# Reading a minibinder interface on a Clostridium esterase

A lone tryptophan stands in a loop of this site, among the helices and strands of an esterase/lipase from Clostridium. The sequence shown may be a single domain of the enzyme.

Target: MIGFSAGGYLTAFVGTRFDNGIIEPDSRNAQIMAMLLGEPDFNDPIDQTSSKLNAIILCYAETSPFSKEKLPPDSLLTKDITVDEFIDFTSNHKHVTAKTPPTFLWITATDHWNFQRQNLLFAQALNELNLPFDLHIFSKGPHGLGLGEDEPTVAIWPKLCENWLQGL

Starting 74-residue minibinder: GLIIIVDIQYDPDMDPDDYADMLVRALKRILEILRNHADDDVIYVVDFNGEVPEEEVSEAVRKLIRRLRELANQ

In silico complex, binder last:
């Protein structure tokens, strides 16, 4: 699964939350999921199919959008979820498990939205569990480079990703 | 095998509720693809409006699809 920018957030979300299609039914995480997404039956046998992702590729991705320094907008909060619970639930790096798929990440150090910090947090979580990953932080380039053809130092990323996929 | 490309740009100027609703819709589409098409040898592209036909994708995504198909034939 390959995600760009906000699509990278969804890719990391699926990769960290839907490994083997099972969420613990009575957990606080499952309660928050039901309240925010309106999906009360994560135990549906169809939703439990082992469609494990073989790899995730995160391209200048948002991965953990909120923190103590970047609070969620009040309109996203419900009366039944604390701000700390919402930050934790939306922070994909906090949901990396031993089942998280091999991950390839790339971003620039000059990303205007400062997503490189979030990518470092995600890679750190992968490293703490000895999970396979590549992380590439390029020195130059704006957010949203796609294949990176307009930035000479970034333009190699598709080849780095191809070699990484072949080595899995 | 199944490949899903999620091409959704971060937009901090969008209304937060509209942005969240868009992400939830895209997530639901991704989960539907995974549930119903896990064994398919197909490339899916998901954006703001849901699934995008290959002829309507960006040049960058089209080049990516071509490279992924070449890798699948190795």
């Amino acid at each position: 699964m390959i995600g760009f920018s906000a699509g990278g957030y969804l890719t990391a979300f699926v990769g960290t939350r839907f490994d083997n299609g099972i969420i613990e039914p009575d957990s606080r995480n499952a309660q928050i999921m039901a309240m925010l997404l309106g999906e009360p039956d994560f135990n549906d046998p169809i939703d439990q199919t082992s469609s494990k992702l073989n790899a995730i590729i995160l391209c200048y991705a948002e991965t953990s959008p909120f923190s103590k320094e970047k609070l969620p907008p009040d309109s996203l909060l419900t009366k039944d979820i604390t701000v700390d619970e919402f930050i934790d639930f939306t922070s994909n790096h906090k949901h990396v498990t031993a089942k998280t798929p091999p991950t390839f990440l790339w971003i620039t150090a000059t990303d205007h939205w400062n997503f490189q910090r979030q990518n470092l947090l995600f890679a750190q979580a992968l490293n703490e569990l000895n999970l396979p990953f590549d992380l590439h932080i390029f020195s130059k380039g704006p957010h949203g480079l796609g294949l990176g053809e307009d930035e000479p130092t970034v333009a190699i990323w598709p080849k780095l990703c191809e070699n990484w996929l072949q080595g899995l | 095998g199944l490949i899903i490309i999620v091409d959704i740009q971060y937009d901090p100027d969008m209304d937060p509720d509209d942005y969240a609703d868009m992400l939830v819709r895209a997530l639901k589409r991704i989960l539907e693809i995974l549930r119903n098409h896990a064994d398919d040898d197909v490339i899916y592209v998901v954006d703001f409006n849901g699934e995008v036909p290959e002829e309507e994708v960006s040049e960058a995504v089209r080049k990516l699809i071509r490279r992924l198909r070449e890798l699948a034939n190795q």

All structures and binding effects here are computed predictions, not measurements. Each variant is built on the running best and compared with it, and changes always name binder positions.

## 1. V6I/L23R

Is predicted binding worse or better with V6I/L23R? Worse. In the binder's first strand, Ile6 keeps its backbone hydrogen bonds and adds packing against target Met1 and Leu10. In the first helix, Arg23 trades target Leu10 for a salt bridge with Glu62. Putting a charge beside hydrophobic surface may cost more than the bridge returns.

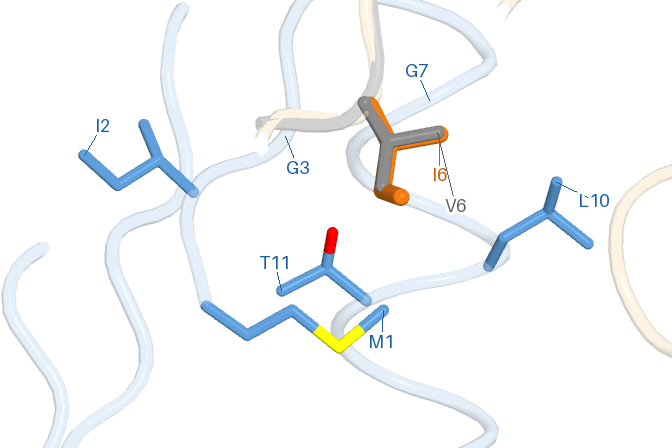
V6I near target Met1, Gly7 and Leu10, with the old side chain gray, the new one orange and target residues blue. In every panel, a dashed line is a polar contact in that particular model; the description keeps to bonds found in a majority of the models.

## 2. L34S/L68Q

Does L34S/L68Q reduce the binder's predicted affinity? Yes, it does. Binder position 34 only grazes the target either way, but Gln68, in the second helix, loses leucine's packing against target Ile2. Two polar replacements probably weaken hydrophobic packing.

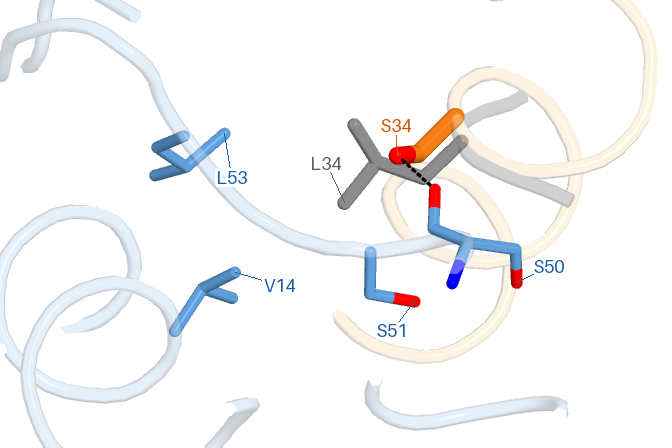
L34S beside target Val14, Ser50, Ser51 and Leu53.

## 3. D7A/R67Y

Is it true that D7A/R67Y would impair recognition of the target? Yes, the model predicts so. Binder Ala7 loses a faint contact with target Phe4. Binder Tyr67 rests against target Glu162 but cannot form arginine's salt bridge, a plausible cost.

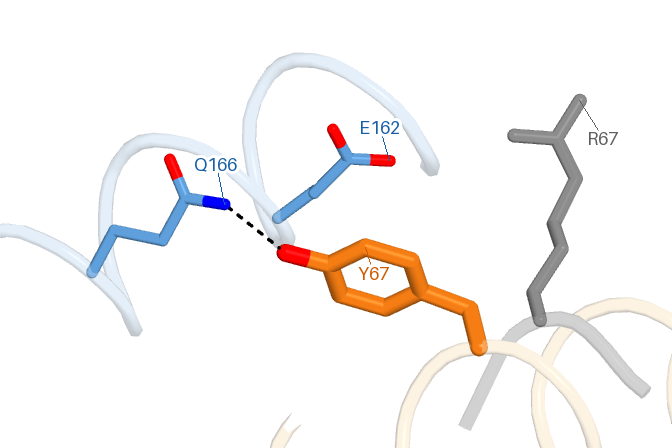
R67Y beside target Glu162 and Gln166.

## 4. D7G/I30A

Following D7G/I30A, how does the binder compare with the running best? It is predicted to bind far worse. No reliable complex emerges. Glycine may loosen the binder's first strand, while alanine removes most of the side chain that covered target Met1 and Leu10.

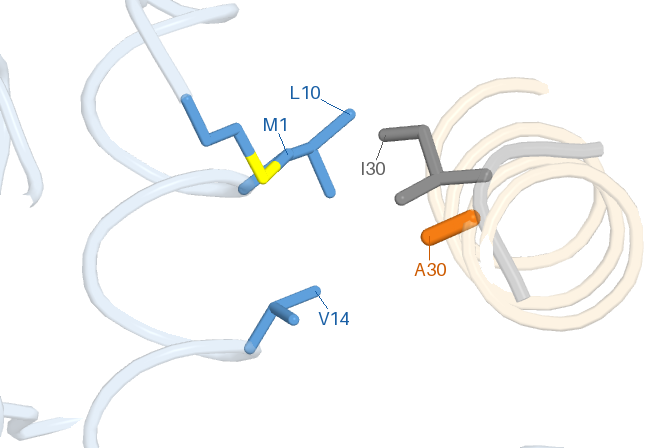
I30A laid onto the earlier design's pose, near target Met1, Leu10 and Val14.

## 5. Q9E/E70R

True or false: the Q9E/E70R variant binds less tightly than the running best? False; it is predicted to bind more tightly, and both changes carry forward. In a binder loop, Glu9 hydrogen-bonds to target His143, which glutamine only brushed. Binder position 70 has no steady contact before or after. Neither change can be credited alone.

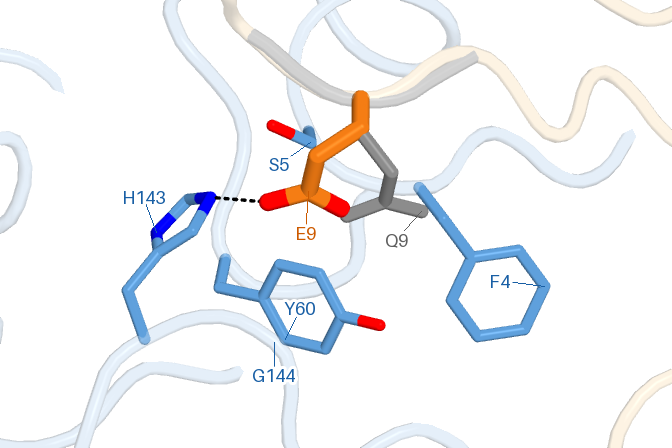
Q9E near target Ser5 and His143.

## 6. P16R/A20F

Could P16R/A20F weaken the interaction? Unlikely; predicted binding stays similar, and the running best stands. Binder Phe20 packs against target Phe66 and Leu76, while binder Arg16 keeps target Pro73 but loses Leu76. Gain and loss may cancel.

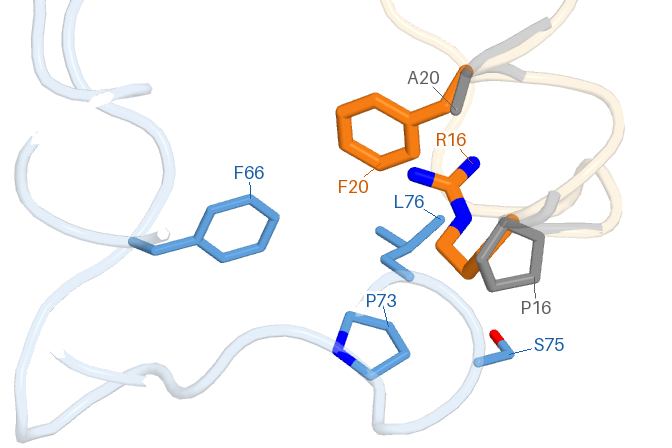
P16R/A20F near target Phe66, Pro73 and Leu76.

## 7. I8L/R67A

Is predicted binding worse or better with I8L/R67A? Worse. Binder Leu8 preserves the backbone bonds to target Ala6 and Gly7. Binder Ala67 loses arginine's contact with target Pro158, which may explain the decline, even though binder Arg70 now pairs with target Glu162.

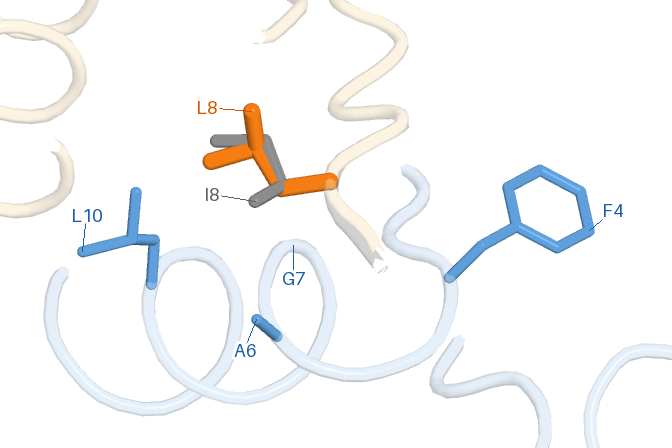
I8L beside target Phe4, Ala6, Gly7 and Leu10.

## 8. I30G

Does I30G reduce predicted affinity? Yes, greatly. The binder's first helix loses Ile30's packing against target Met1 and Leu10, and glycine may also destabilize that helix. Together with variant 4, this suggests the position needs hydrophobic bulk.

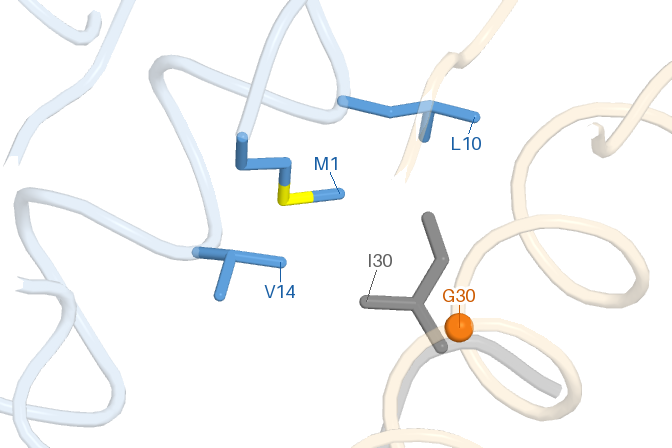
I30G near target Met1, Leu10 and Val14.

## 9. I4R

Is it true that I4R would impair recognition? Yes, severely, according to the prediction. Binder Ile4 pairs its backbone with target Ile2; with arginine, the model finds no dependable arrangement. A long, charged side chain probably disrupts the hydrophobic surroundings of this strand pairing.

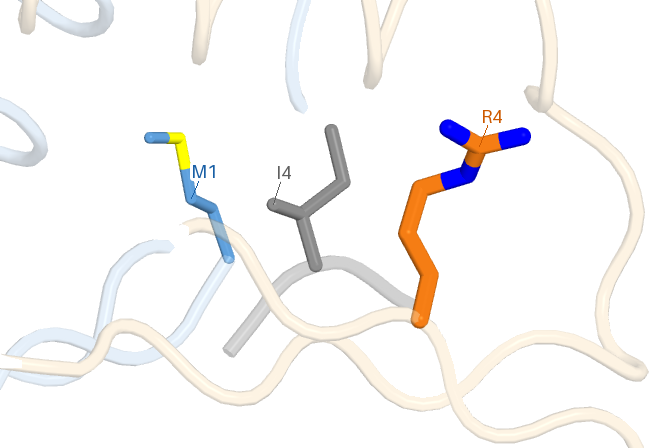
I4R laid onto the earlier design's pose, beside target Met1.

## 10. P12D/K63P

Following P12D/K63P, how does the binder compare with the running best? It is expected to bind worse. Binder Asp12 still touches target Trp113, though a carboxylate suits that ring less than proline does. Binder Pro63 keeps target Leu147 but loses the salt bridge to Glu149, and may distort the second helix.

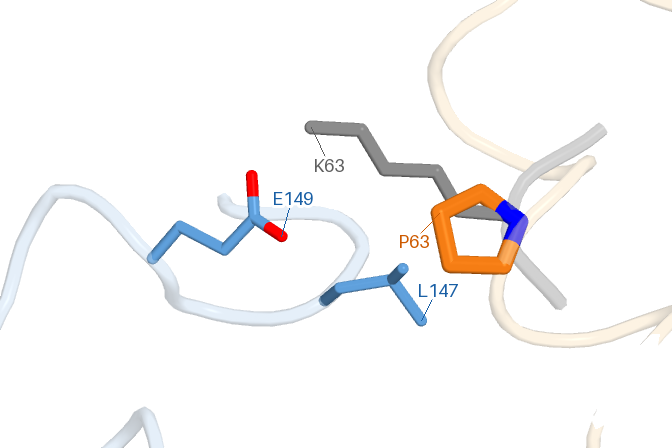
K63P beside target Leu147 and Glu149.

## 11. G1P/A20F

True or false: the G1P/A20F variant binds less tightly than the running best? False; tighter binding is predicted, and both changes carry forward. Binder position 1 makes no steady contact either way. Binder Phe20 reaches target Leu36, Phe66, Leu77 and Phe86, where alanine only grazed Leu76. Filling this hydrophobic pocket probably helps, though variant 6 suggests the benefit depends on the accompanying change.

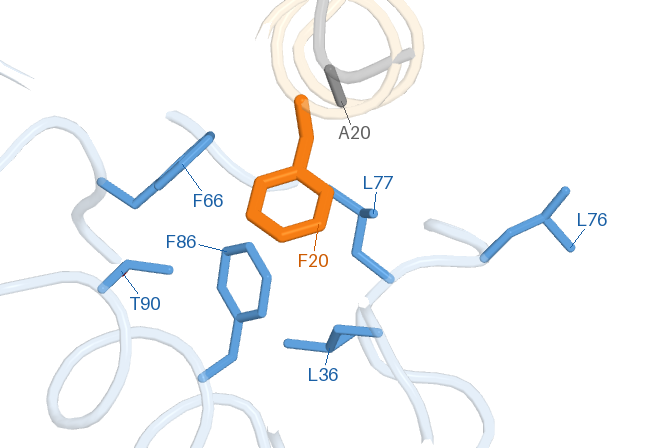
A20F among target Leu36, Phe66, Leu77 and Phe86.

## 12. L31A/Q74E

Could L31A/Q74E weaken the interaction? Yes, the prediction is that it does. Binder Ala31 still meets target Phe18 but offers less surface, while Glu74, at the binder's end, loses glutamine's hydrogen bond to target Gln166. Either could be responsible.

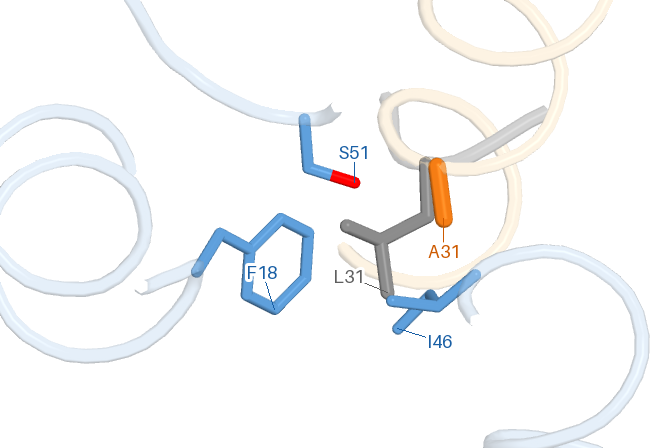
L31A near target Phe18, Ile46 and Ser51.

## 13. E9H/L31F

Is predicted binding worse or better with E9H/L31F? Worse. Binder His9 loses the hydrogen bond to target His143. Binder Phe31 adds target Phe42 to its Phe18 contact, but binder Asp17 and Tyr19 lose hydrogen bonds. The larger ring may shift the first helix.

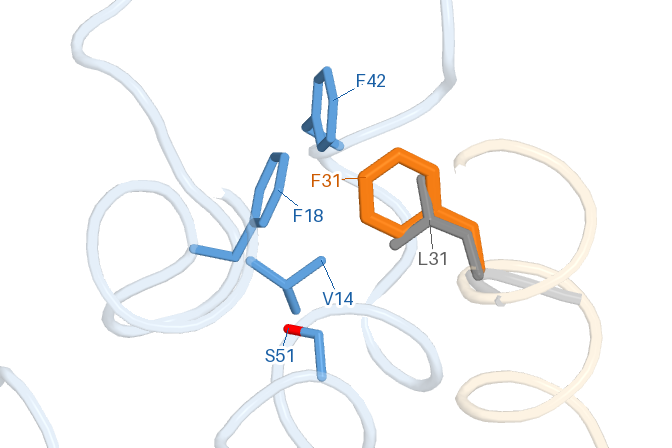
L31F beside target Val14, Phe18 and Phe42.

## 14. D17F/L34Y

Does D17F/L34Y reduce predicted affinity? No, it leaves it about the same, so neither change is kept. Binder Phe17 gives up hydrogen bonds to target Ser75 and Leu76 but reaches Phe86, perhaps an even trade. Binder Tyr34 touches target Ser51 and Leu53, as leucine does.

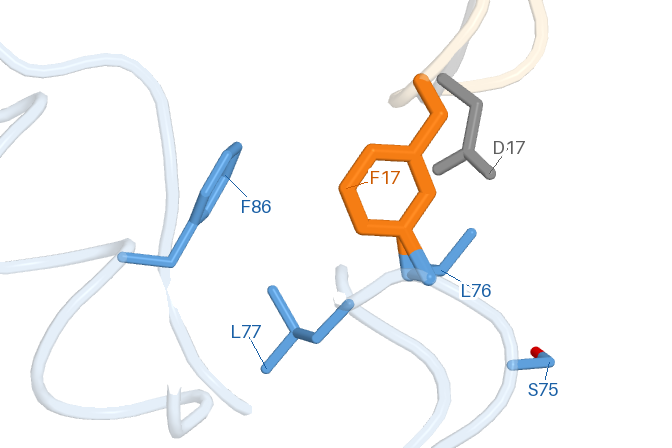
D17F near target Ser75, Leu76, Leu77 and Phe86.

## 15. E9D

Is it true that E9D would impair recognition? No; predicted recognition holds steady, and Glu9 stays. The binder's shorter Asp9 loses the hydrogen bond to target His143, so that bond appears dispensable. Negative charge here may matter more than the exact contact.

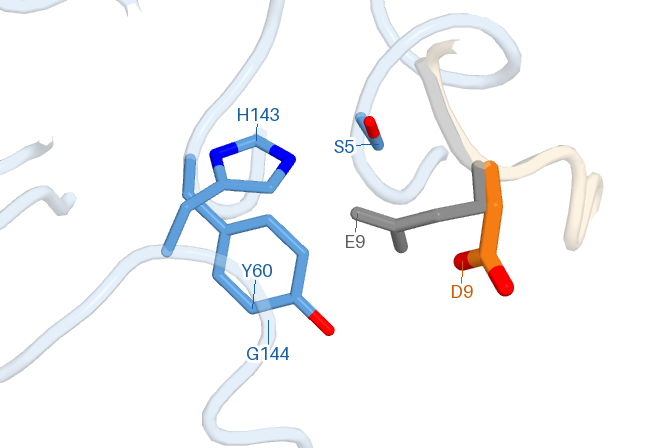
E9D near target Ser5 and His143.

## 16. A60Y

Following A60Y, how does the binder compare with the running best? It is predicted to bind better, and the change carries forward. Alanine, in the binder's second helix, only skims target Leu147. Tyrosine packs against target Phe4 and Gly146, probably filling space that alanine leaves empty.

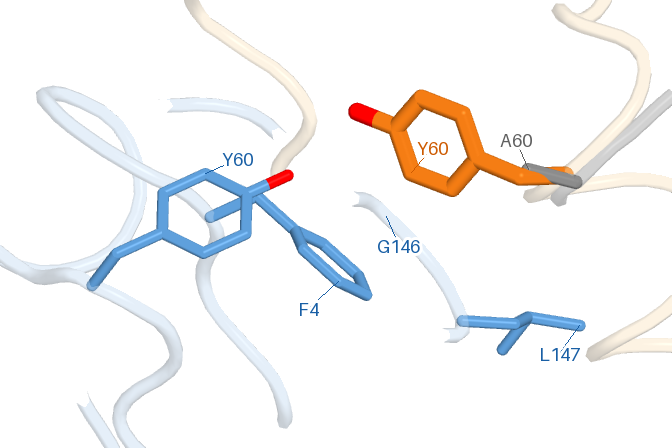
A60Y beside target Phe4, Gly146 and Leu147.

## 17. I8H

True or false: the I8H variant binds less tightly than the running best? False; predicted binding is roughly equal, and Ile8 stays. Binder His8 loses packing against target Ala6 and Gly7 but keeps the backbone bonds to both, suggesting that the backbone matters most here.

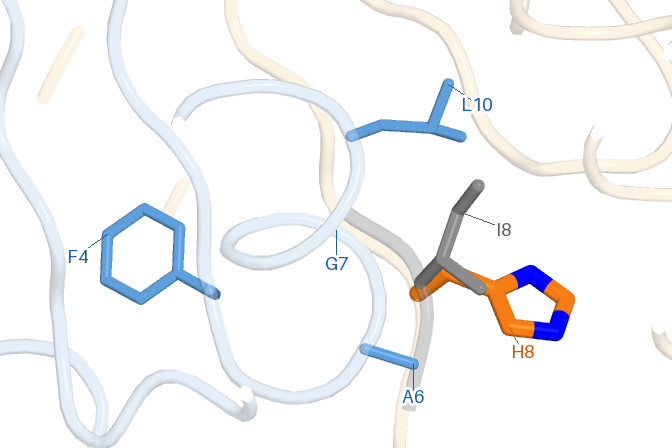
I8H beside target Phe4, Ala6, Gly7 and Leu10.

## 18. L34F/Y60L

Could L34F/Y60L weaken the interaction? Yes, a large loss is predicted. Binder Phe34 adds target Val14, and binder Leu60 keeps target Phe4 and Gly146 while adding Leu147. These contacts do not explain the drop. Since a variant with Tyr34 holds steady, losing the ring at binder position 60 is a plausible cause.

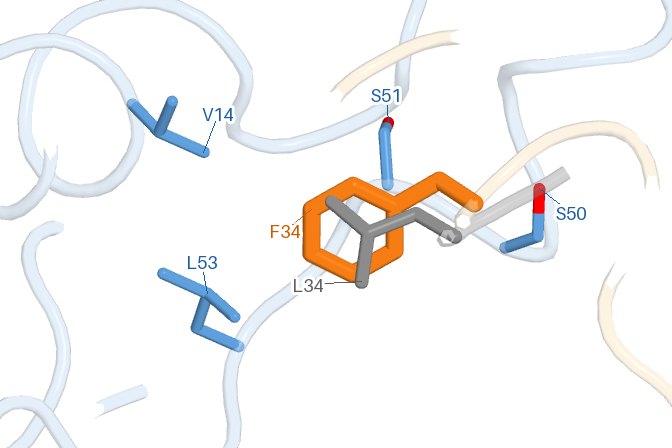
L34F beside target Val14, Ser50, Ser51 and Leu53.

## What this target wants

The overall best is variant 16, which carries G1P/Q9E/A20F/A60Y/E70R. It has a confidently modelled interface and is predicted to bind far better than the start.

Final design: PLIIIVDIEYDPDMDPDDYFDMLVRALKRILEILRNHADDDVIYVVDFNGEVPEEEVSEYVRKLIRRLRRLANQ

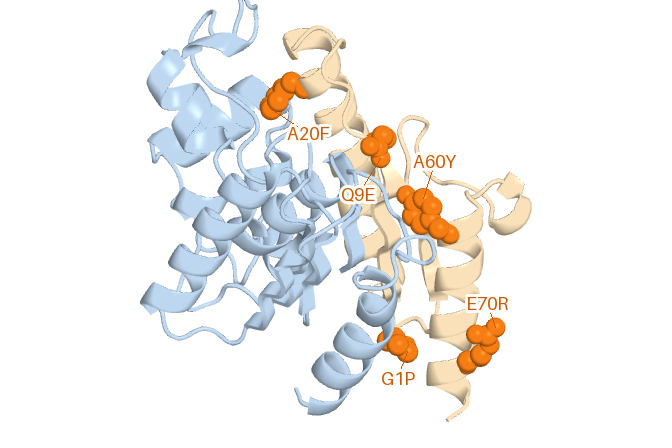
The final complex, with the target pale blue, the binder pale orange and side chains that differ from the start as orange spheres.

The predictions favor a binder strand whose positions 4, 6 and 8 pair with the backbone of target Ile2, Phe4, Ala6 and Gly7. They also favor hydrophobic bulk at binder position 30, over target Met1 and Leu10, and tyrosine at binder position 60, against target Phe4 and Gly146. Single changes support Ile4, Ile30 and Tyr60 directly.

With less certainty, they favor binder Phe20 in the pocket around target Phe66 and Phe86, leucines at binder positions 23, 31 and 68, and an acid at position 9. Binder Lys63 and Arg67 complement target Glu149 and Glu162, while binder Tyr10 and Pro12 rest on the target's Trp113.

The predictions argue against arginine at binder position 4, a tiny residue at 30 and, more tentatively, proline within the second helix or polar replacements for packing leucines. Extra contacts alone do not ensure better predicted binding.